Designing a nanobody against a cupin domain protein

The target was a cupin domain-containing protein from Bacillota, and the sequence used may represent just one domain of it. The site comprised several strands and loops bearing a mixture of hydrophobic, polar and charged side chains.

Target sequence: MILVHEQNIEAQGTDYELKSLLNGDGVQFGIVRIPVGARIPLHDAGTHEQNEYSYIIKGFLMMQSGETEYRVKAGDATLIPAGESHWCYNDGDEEAFVVWSLVRGFA

Starting nanobody (VHH) sequence: QLQLQESGPGLVKPSETLSLTCTVSGGSVSNNVFAWGWIRQPPGKGLEWIGHIYYNGSPYYEPSLENRVTISVDTSKNQFSLKLSSVTAADTAVYYCARIDFFEGTDHRGQGTLVTVSS

Every structure and binding outcome described here was computed, not measured. A script chose the edits, and each design was compared with the best so far, called the baseline. Numbering is sequential along each chain and follows no antibody scheme. All edits were in the binder.

The first design carried p.Tyr54Trp + p.Tyr55Ser in CDR2, together with p.Asp107Tyr in CDR3. The starting nanobody had no reliable placement, so the old residues' contacts were unknown. This design came out far ahead in the prediction and became the baseline. Trp54 lay against target Asn23 and Gln28, while Ser55 and Tyr107 made no lasting contact. Removing bulk or charge may have helped indirectly, but no single edit could be credited.

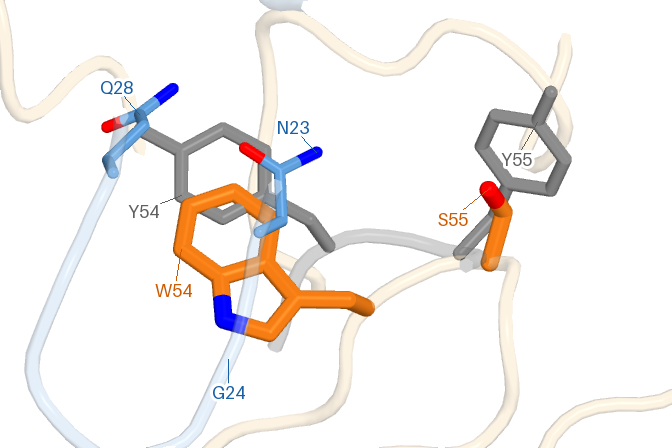
The edits p.Tyr54Trp + p.Tyr55Ser near target Asn23, Gly24 and Gln28, with old side chains gray, new ones orange and target residues blue. Throughout, dashed lines are the polar contacts of just the one model drawn; some don't hold up in repeat predictions, and the text doesn't count them.

Next came p.Phe34His + p.Trp54Tyr + p.Tyr60Asp. Phe34 in CDR1 had rested on target Gln12; in CDR2, Trp54 had met target Asn23 and Gln28, and Tyr60 target Arg104. Predicted binding was about unchanged, and the baseline stayed. Tyr54 kept the tryptophan's partners, His34 had no stable contact, and Asp60 only grazed target Gly26 and Arg104. Binder Asn32 let go of target Ser20, but binder Asn31 and Val33 gained packing against target Gln12 and Lys19, respectively, perhaps offsetting the losses.

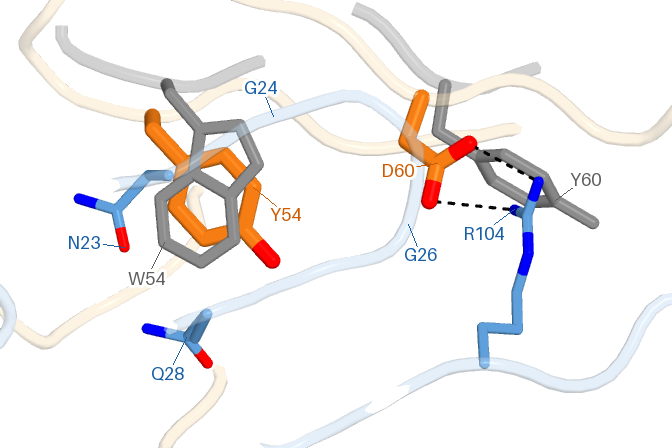
The edits p.Trp54Tyr + p.Tyr60Asp with target Asn23, Gln28 and Arg104.

The third design combined p.Asn31Gln + p.Val33Leu + p.Ser58Thr. In CDR1, Asn31 had hydrogen-bonded to target Gln12, and Val33 had packed against target Gln12 and Leu18 while its backbone bonded to target Gln28. Ser58 in CDR2 had brushed target Asn23, Gly24 and Asp25. The design fell far behind in the prediction. It had no dependable pose; added bulk may have crowded the interface, though no contacts could confirm this.

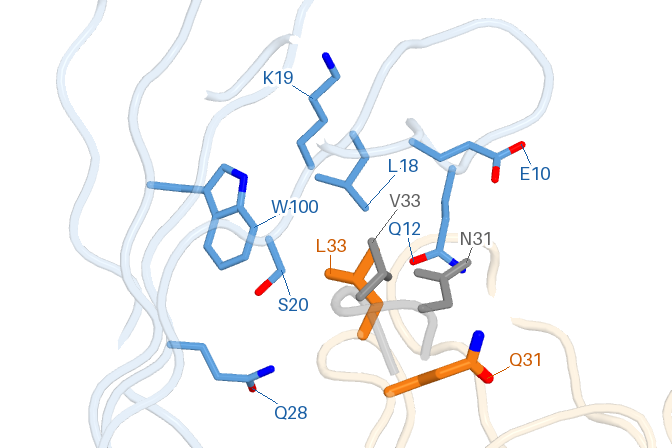
The edits p.Asn31Gln + p.Val33Leu with target Gln12, Leu18 and Gln28.

The single edit p.Phe103Ile changed a CDR3 residue that had nestled against target Leu18, Ile40 and Trp100. It was predicted to diminish binding greatly, and the nanobody could no longer be placed with confidence. Isoleucine is hydrophobic too, so this patch probably needed the reach and flat face of the aromatic ring.

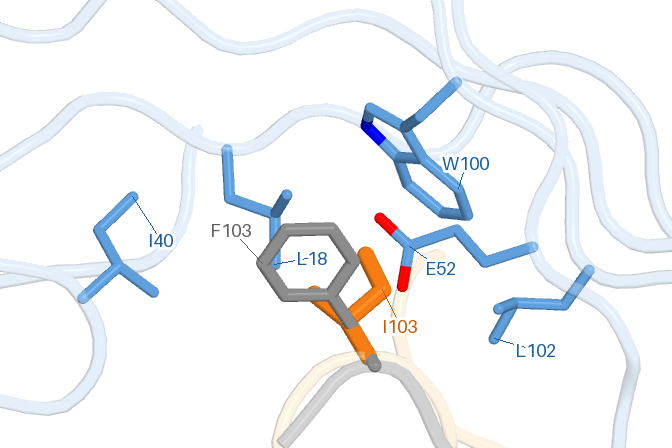
The edit p.Phe103Ile, laid onto the baseline pose, with target Leu18, Ile40 and Trp100.

In p.Asn32Thr + p.Phe34Tyr, both edits lay in CDR1. Asn32 had packed against target Ser20 and made backbone hydrogen bonds to it and to target Asn23, while Phe34 had touched target Gln12. The prediction put this design far behind, with no settled pose. Branching near the backbone at position 32 or the added hydroxyl at 34 might have disturbed the loop's fit.

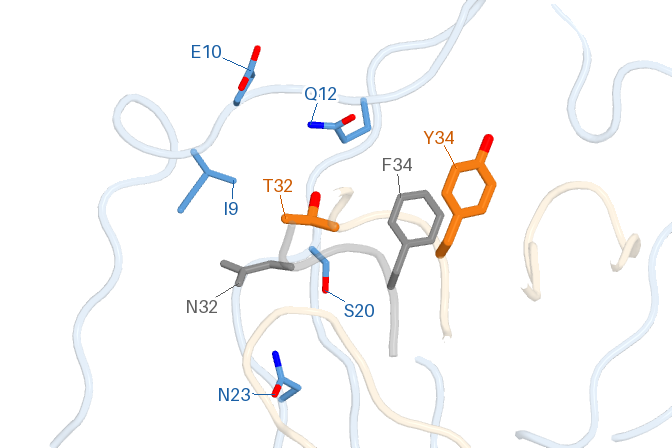
The edits p.Asn32Thr + p.Phe34Tyr beside target Gln12, Ser20 and Asn23.

The sixth design paired p.Trp54Tyr + p.Thr106Ser. Trp54 had covered target Asn23 and Gln28, whereas Thr106 in CDR3 had no regular partner. The pair was predicted to boost binding and became the baseline. Tyr54 preserved the packing and added a hydrogen bond to target Gln28, and Ser106 remained without steady contact. A ring bearing a hydroxyl plausibly suited these amide side chains. However, the same tyrosine had brought neither that bond nor a net gain in the second design, so the accompanying edits may have mattered.

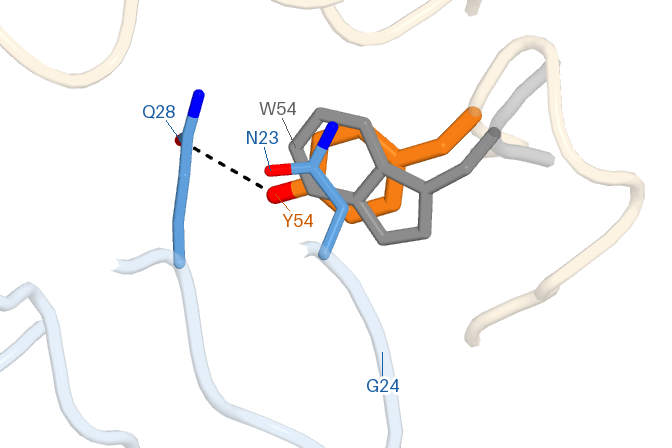
The edit p.Trp54Tyr beside target Asn23, Gly24 and Gln28.

The edits p.Phe34Asn + p.Ser58Met replaced the ring on target Gln12 and the small residue skimming target Asn23, Gly24 and Asp25. Predicted binding was sharply diminished, and no trustworthy pose emerged. Methionine may have been too long for that spot, or asparagine a poor substitute for a ring.

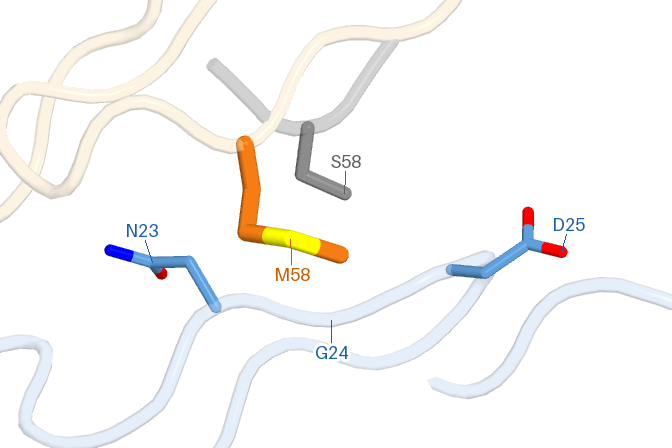
The edit p.Ser58Met near target Asn23, Gly24 and Asp25.

With p.Val33Met, the CDR1 side chain that had sat against target Gln12 and Leu18 was lengthened. The design came out behind in the prediction. Methionine kept those partners and the backbone bond to target Gln28, and also reached target Ser20 and Trp100. Binder Asn32 gained a hydrogen bond to the backbone of target Ser20, but binder Phe103 lost touch with target Val32. The longer chain may have unsettled the neighboring packing.

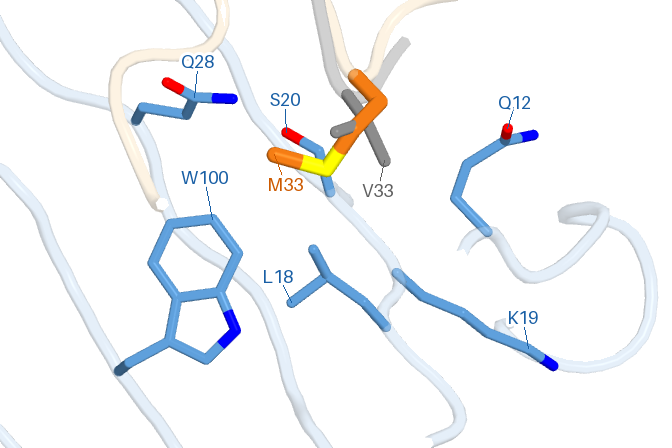
The edit p.Val33Met among target Gln12, Leu18, Ser20 and Trp100.

The ninth design, p.Asn32Gly + p.Val33Ile, altered adjacent residues whose backbones had bonded to target Ser20, Asn23 and Gln28. It landed far behind in the prediction and lacked a reliable placement. Glycine could have loosened this stretch of CDR1, and isoleucine could have crowded it, but the effects were not separable.

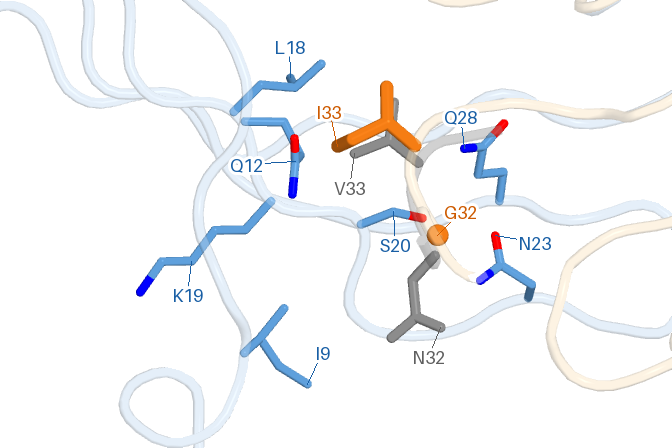
The edits p.Asn32Gly + p.Val33Ile with target Leu18, Ser20, Asn23 and Gln28.

Then p.Val33Leu was tried alone, again replacing the valine against target Gln12 and Leu18. It was predicted to diminish binding. Leucine retained the valine's contacts and added target Ser20, whose backbone also gained a hydrogen bond from binder Asn32. These contacts did not explain the decline. Taken with methionine, the result suggested that the position preferred a compact side chain.

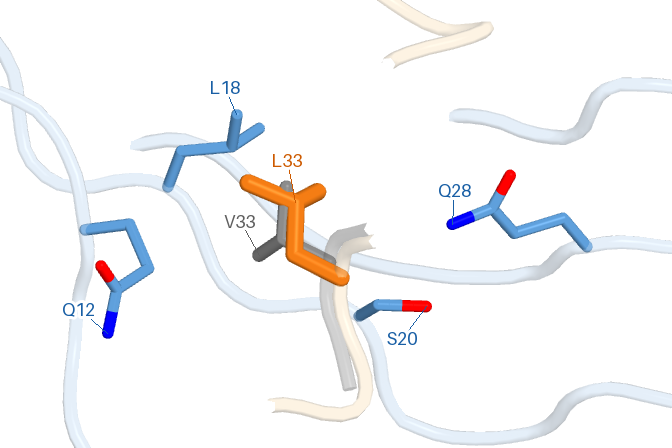
The edit p.Val33Leu among target Gln12, Leu18, Ser20 and Gln28.

The edit p.Asp101Asn removed a negative charge from a CDR3 residue with no consistent target contact. This design came out ahead in the prediction and was carried forward as the baseline. Asn101 only brushed target Leu18, too little to explain the gain. A neutral amide may have been easier than a carboxylate to shield from water beside the hydrophobic patch.

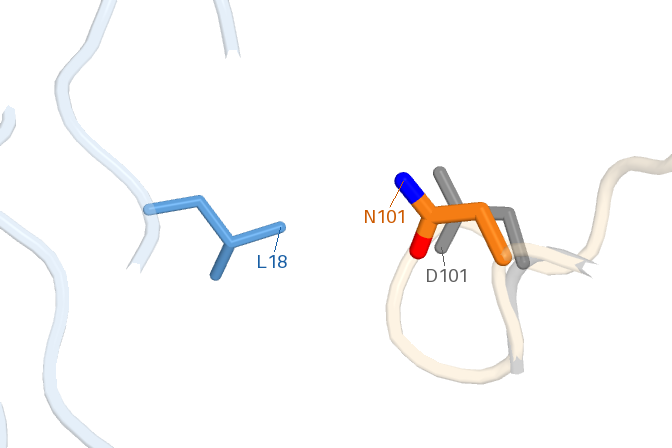
The edit p.Asp101Asn near target Leu18.

The twelfth design, p.Phe34Gln + p.Tyr54Glu, exchanged one ring lying on target Gln12 and another on target Asn23 and Gln28. The prediction placed it far behind. Gln34 hydrogen-bonded to target Gln12, and Glu54 formed a salt bridge with target Arg104. Although CDR1 gained contacts with target Ser20, its backbone bonds to target Asn23 and Gln28 disappeared. The new polar pairings apparently could not replace those bonds and the aromatic packing.

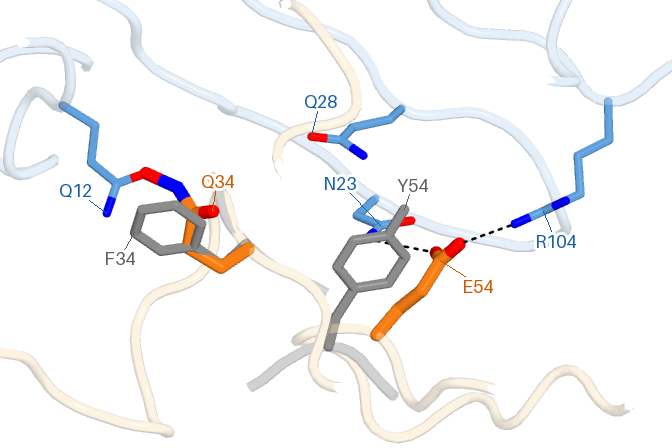
The edits p.Phe34Gln + p.Tyr54Glu with target Gln12, Asn23, Gln28 and Arg104.

Another design joined p.Asn31Ser + p.Val33Ile + p.Phe102Leu. Asn31 had bonded to target Gln12, Val33 had lain against target Gln12, Leu18 and Lys19, and Phe102 in CDR3 against target Gln50. Together the edits greatly diminished predicted binding. Binder Ser31 and Leu102 made only glancing contacts, and Ile33 lost the backbone bond to target Gln28. Binder Asn32 and Tyr54 parted from target Asn23, while CDR3 gained contacts with target Tyr16, Ile40 and Pro41. The interface seemed to have shifted at the expense of CDR1.

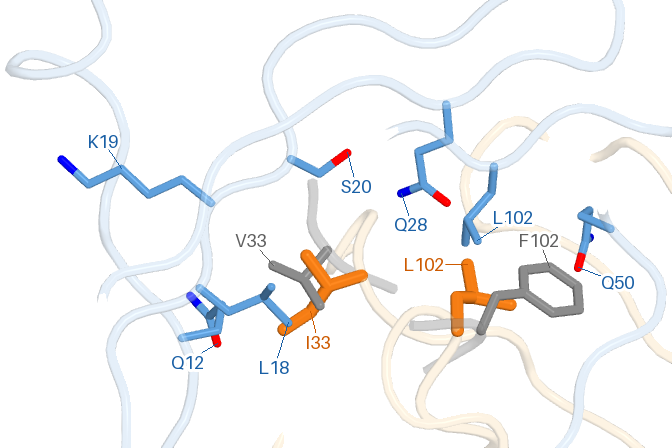
The edits p.Val33Ile + p.Phe102Leu with target Gln12, Leu18, Gln28 and Gln50.

In p.Ser58Gly + p.Phe102Trp + p.Phe103Leu, the old serine had skimmed target Asn23 through Asp25, Phe102 had met target Gln50, and Phe103 had covered target Leu18, Val32, Ile40 and Trp100. This design came out far behind in the prediction, without a credible pose. Loss of the ring at 103 was a likely contributor, given the isoleucine result, though the other edits could also have hurt.

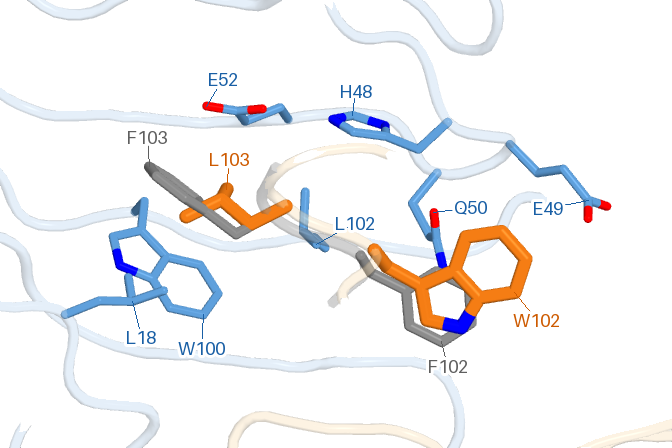
The edits p.Phe102Trp + p.Phe103Leu near target Leu18, Gln50 and Trp100.

The edit p.Gly105Phe put a large ring on a CDR3 residue that had scarcely reached target Thr47. Binding was predicted to diminish. Phe105 packed against target Pro41, Gly46, Thr47, His48 and His86, yet binder Glu104 lost its packing with target Tyr16, and binder Val33 with target Lys19. Accommodating the ring, or giving up glycine's backbone freedom, may have cost more than the new contacts returned.

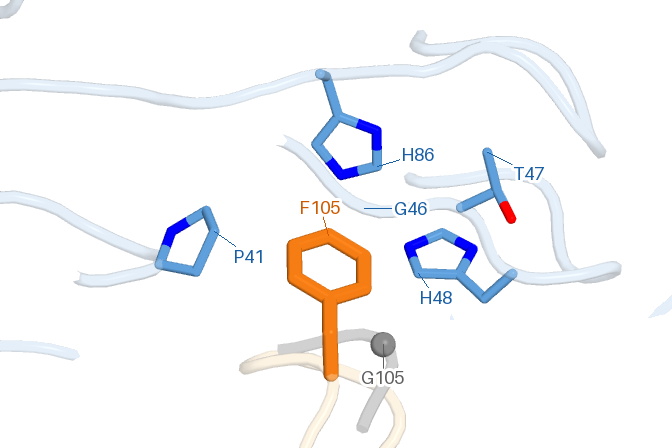
The edit p.Gly105Phe among target Pro41, Gly46, Thr47, His48 and His86.

The sixteenth design was p.Tyr54Thr + p.Glu104Val. Tyr54 had rested on target Asn23 and Gln28, and Glu104 in CDR3 had both packed against and hydrogen-bonded to target Tyr16. The pair came out behind in the prediction. Thr54 held no stable contact, and Val104 met target Ile40 and Pro41 instead. Binder Asn31 traded its bond to target Gln12 for packing. New hydrogen bonds from CDR2 to target Asn23 and Asp25 apparently did not cover the losses.

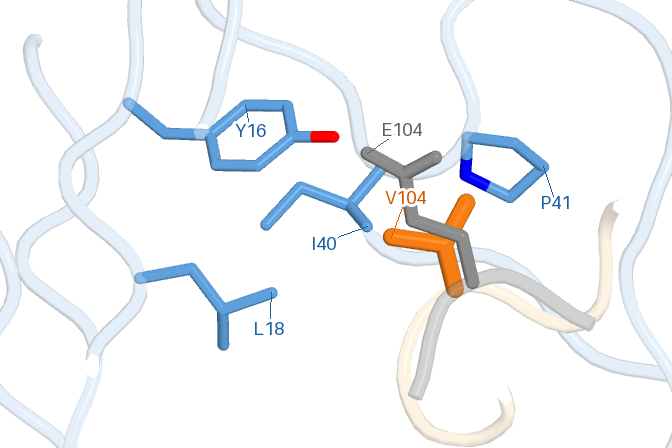
The edit p.Glu104Val with target Tyr16, Leu18, Ile40 and Pro41.

The best design overall was the eleventh, which had a confidently modelled interface and stood far ahead of the start in the prediction. It carried p.Tyr55Ser + p.Asp101Asn + p.Thr106Ser + p.Asp107Tyr, position 54 having returned to tyrosine. None of these changed residues made substantial target contact, so their contribution was probably indirect.

Final sequence: QLQLQESGPGLVKPSETLSLTCTVSGGSVSNNVFAWGWIRQPPGKGLEWIGHIYSNGSPYYEPSLENRVTISVDTSKNQFSLKLSSVTAADTAVYYCARINFFEGSYHRGQGTLVTVSS

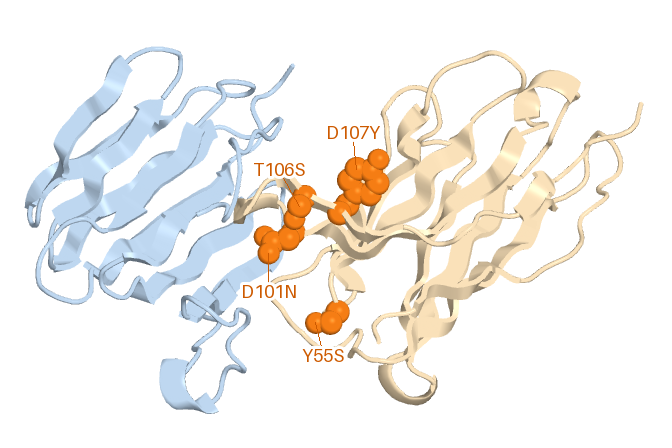
The whole final complex, with the target pale blue, the binder pale orange and side chains differing from the start as orange spheres.

The predictions favored a binder with Phe103 on the hydrophobic patch of target Leu18, Val32, Ile40 and Trp100, a compact valine at 33, a neutral asparagine at 101 and glycine over a bulky ring at 105. Single edits supported each of these preferences. The favored pose also used the backbones of binder Asn32 and Val33 to bond with target Ser20, Asn23 and Gln28.

Combined edits gave less certain support for an aromatic residue at 54 against target Asn23 and Gln28, Asn31 and Phe34 at target Gln12, Phe102 at target Gln50, and a hydrogen-bonding Glu104 at target Tyr16. The predictions argued against enlarging position 33, making 103 aliphatic, or accepting extra packing or a salt bridge at the cost of the CDR1 backbone bonds.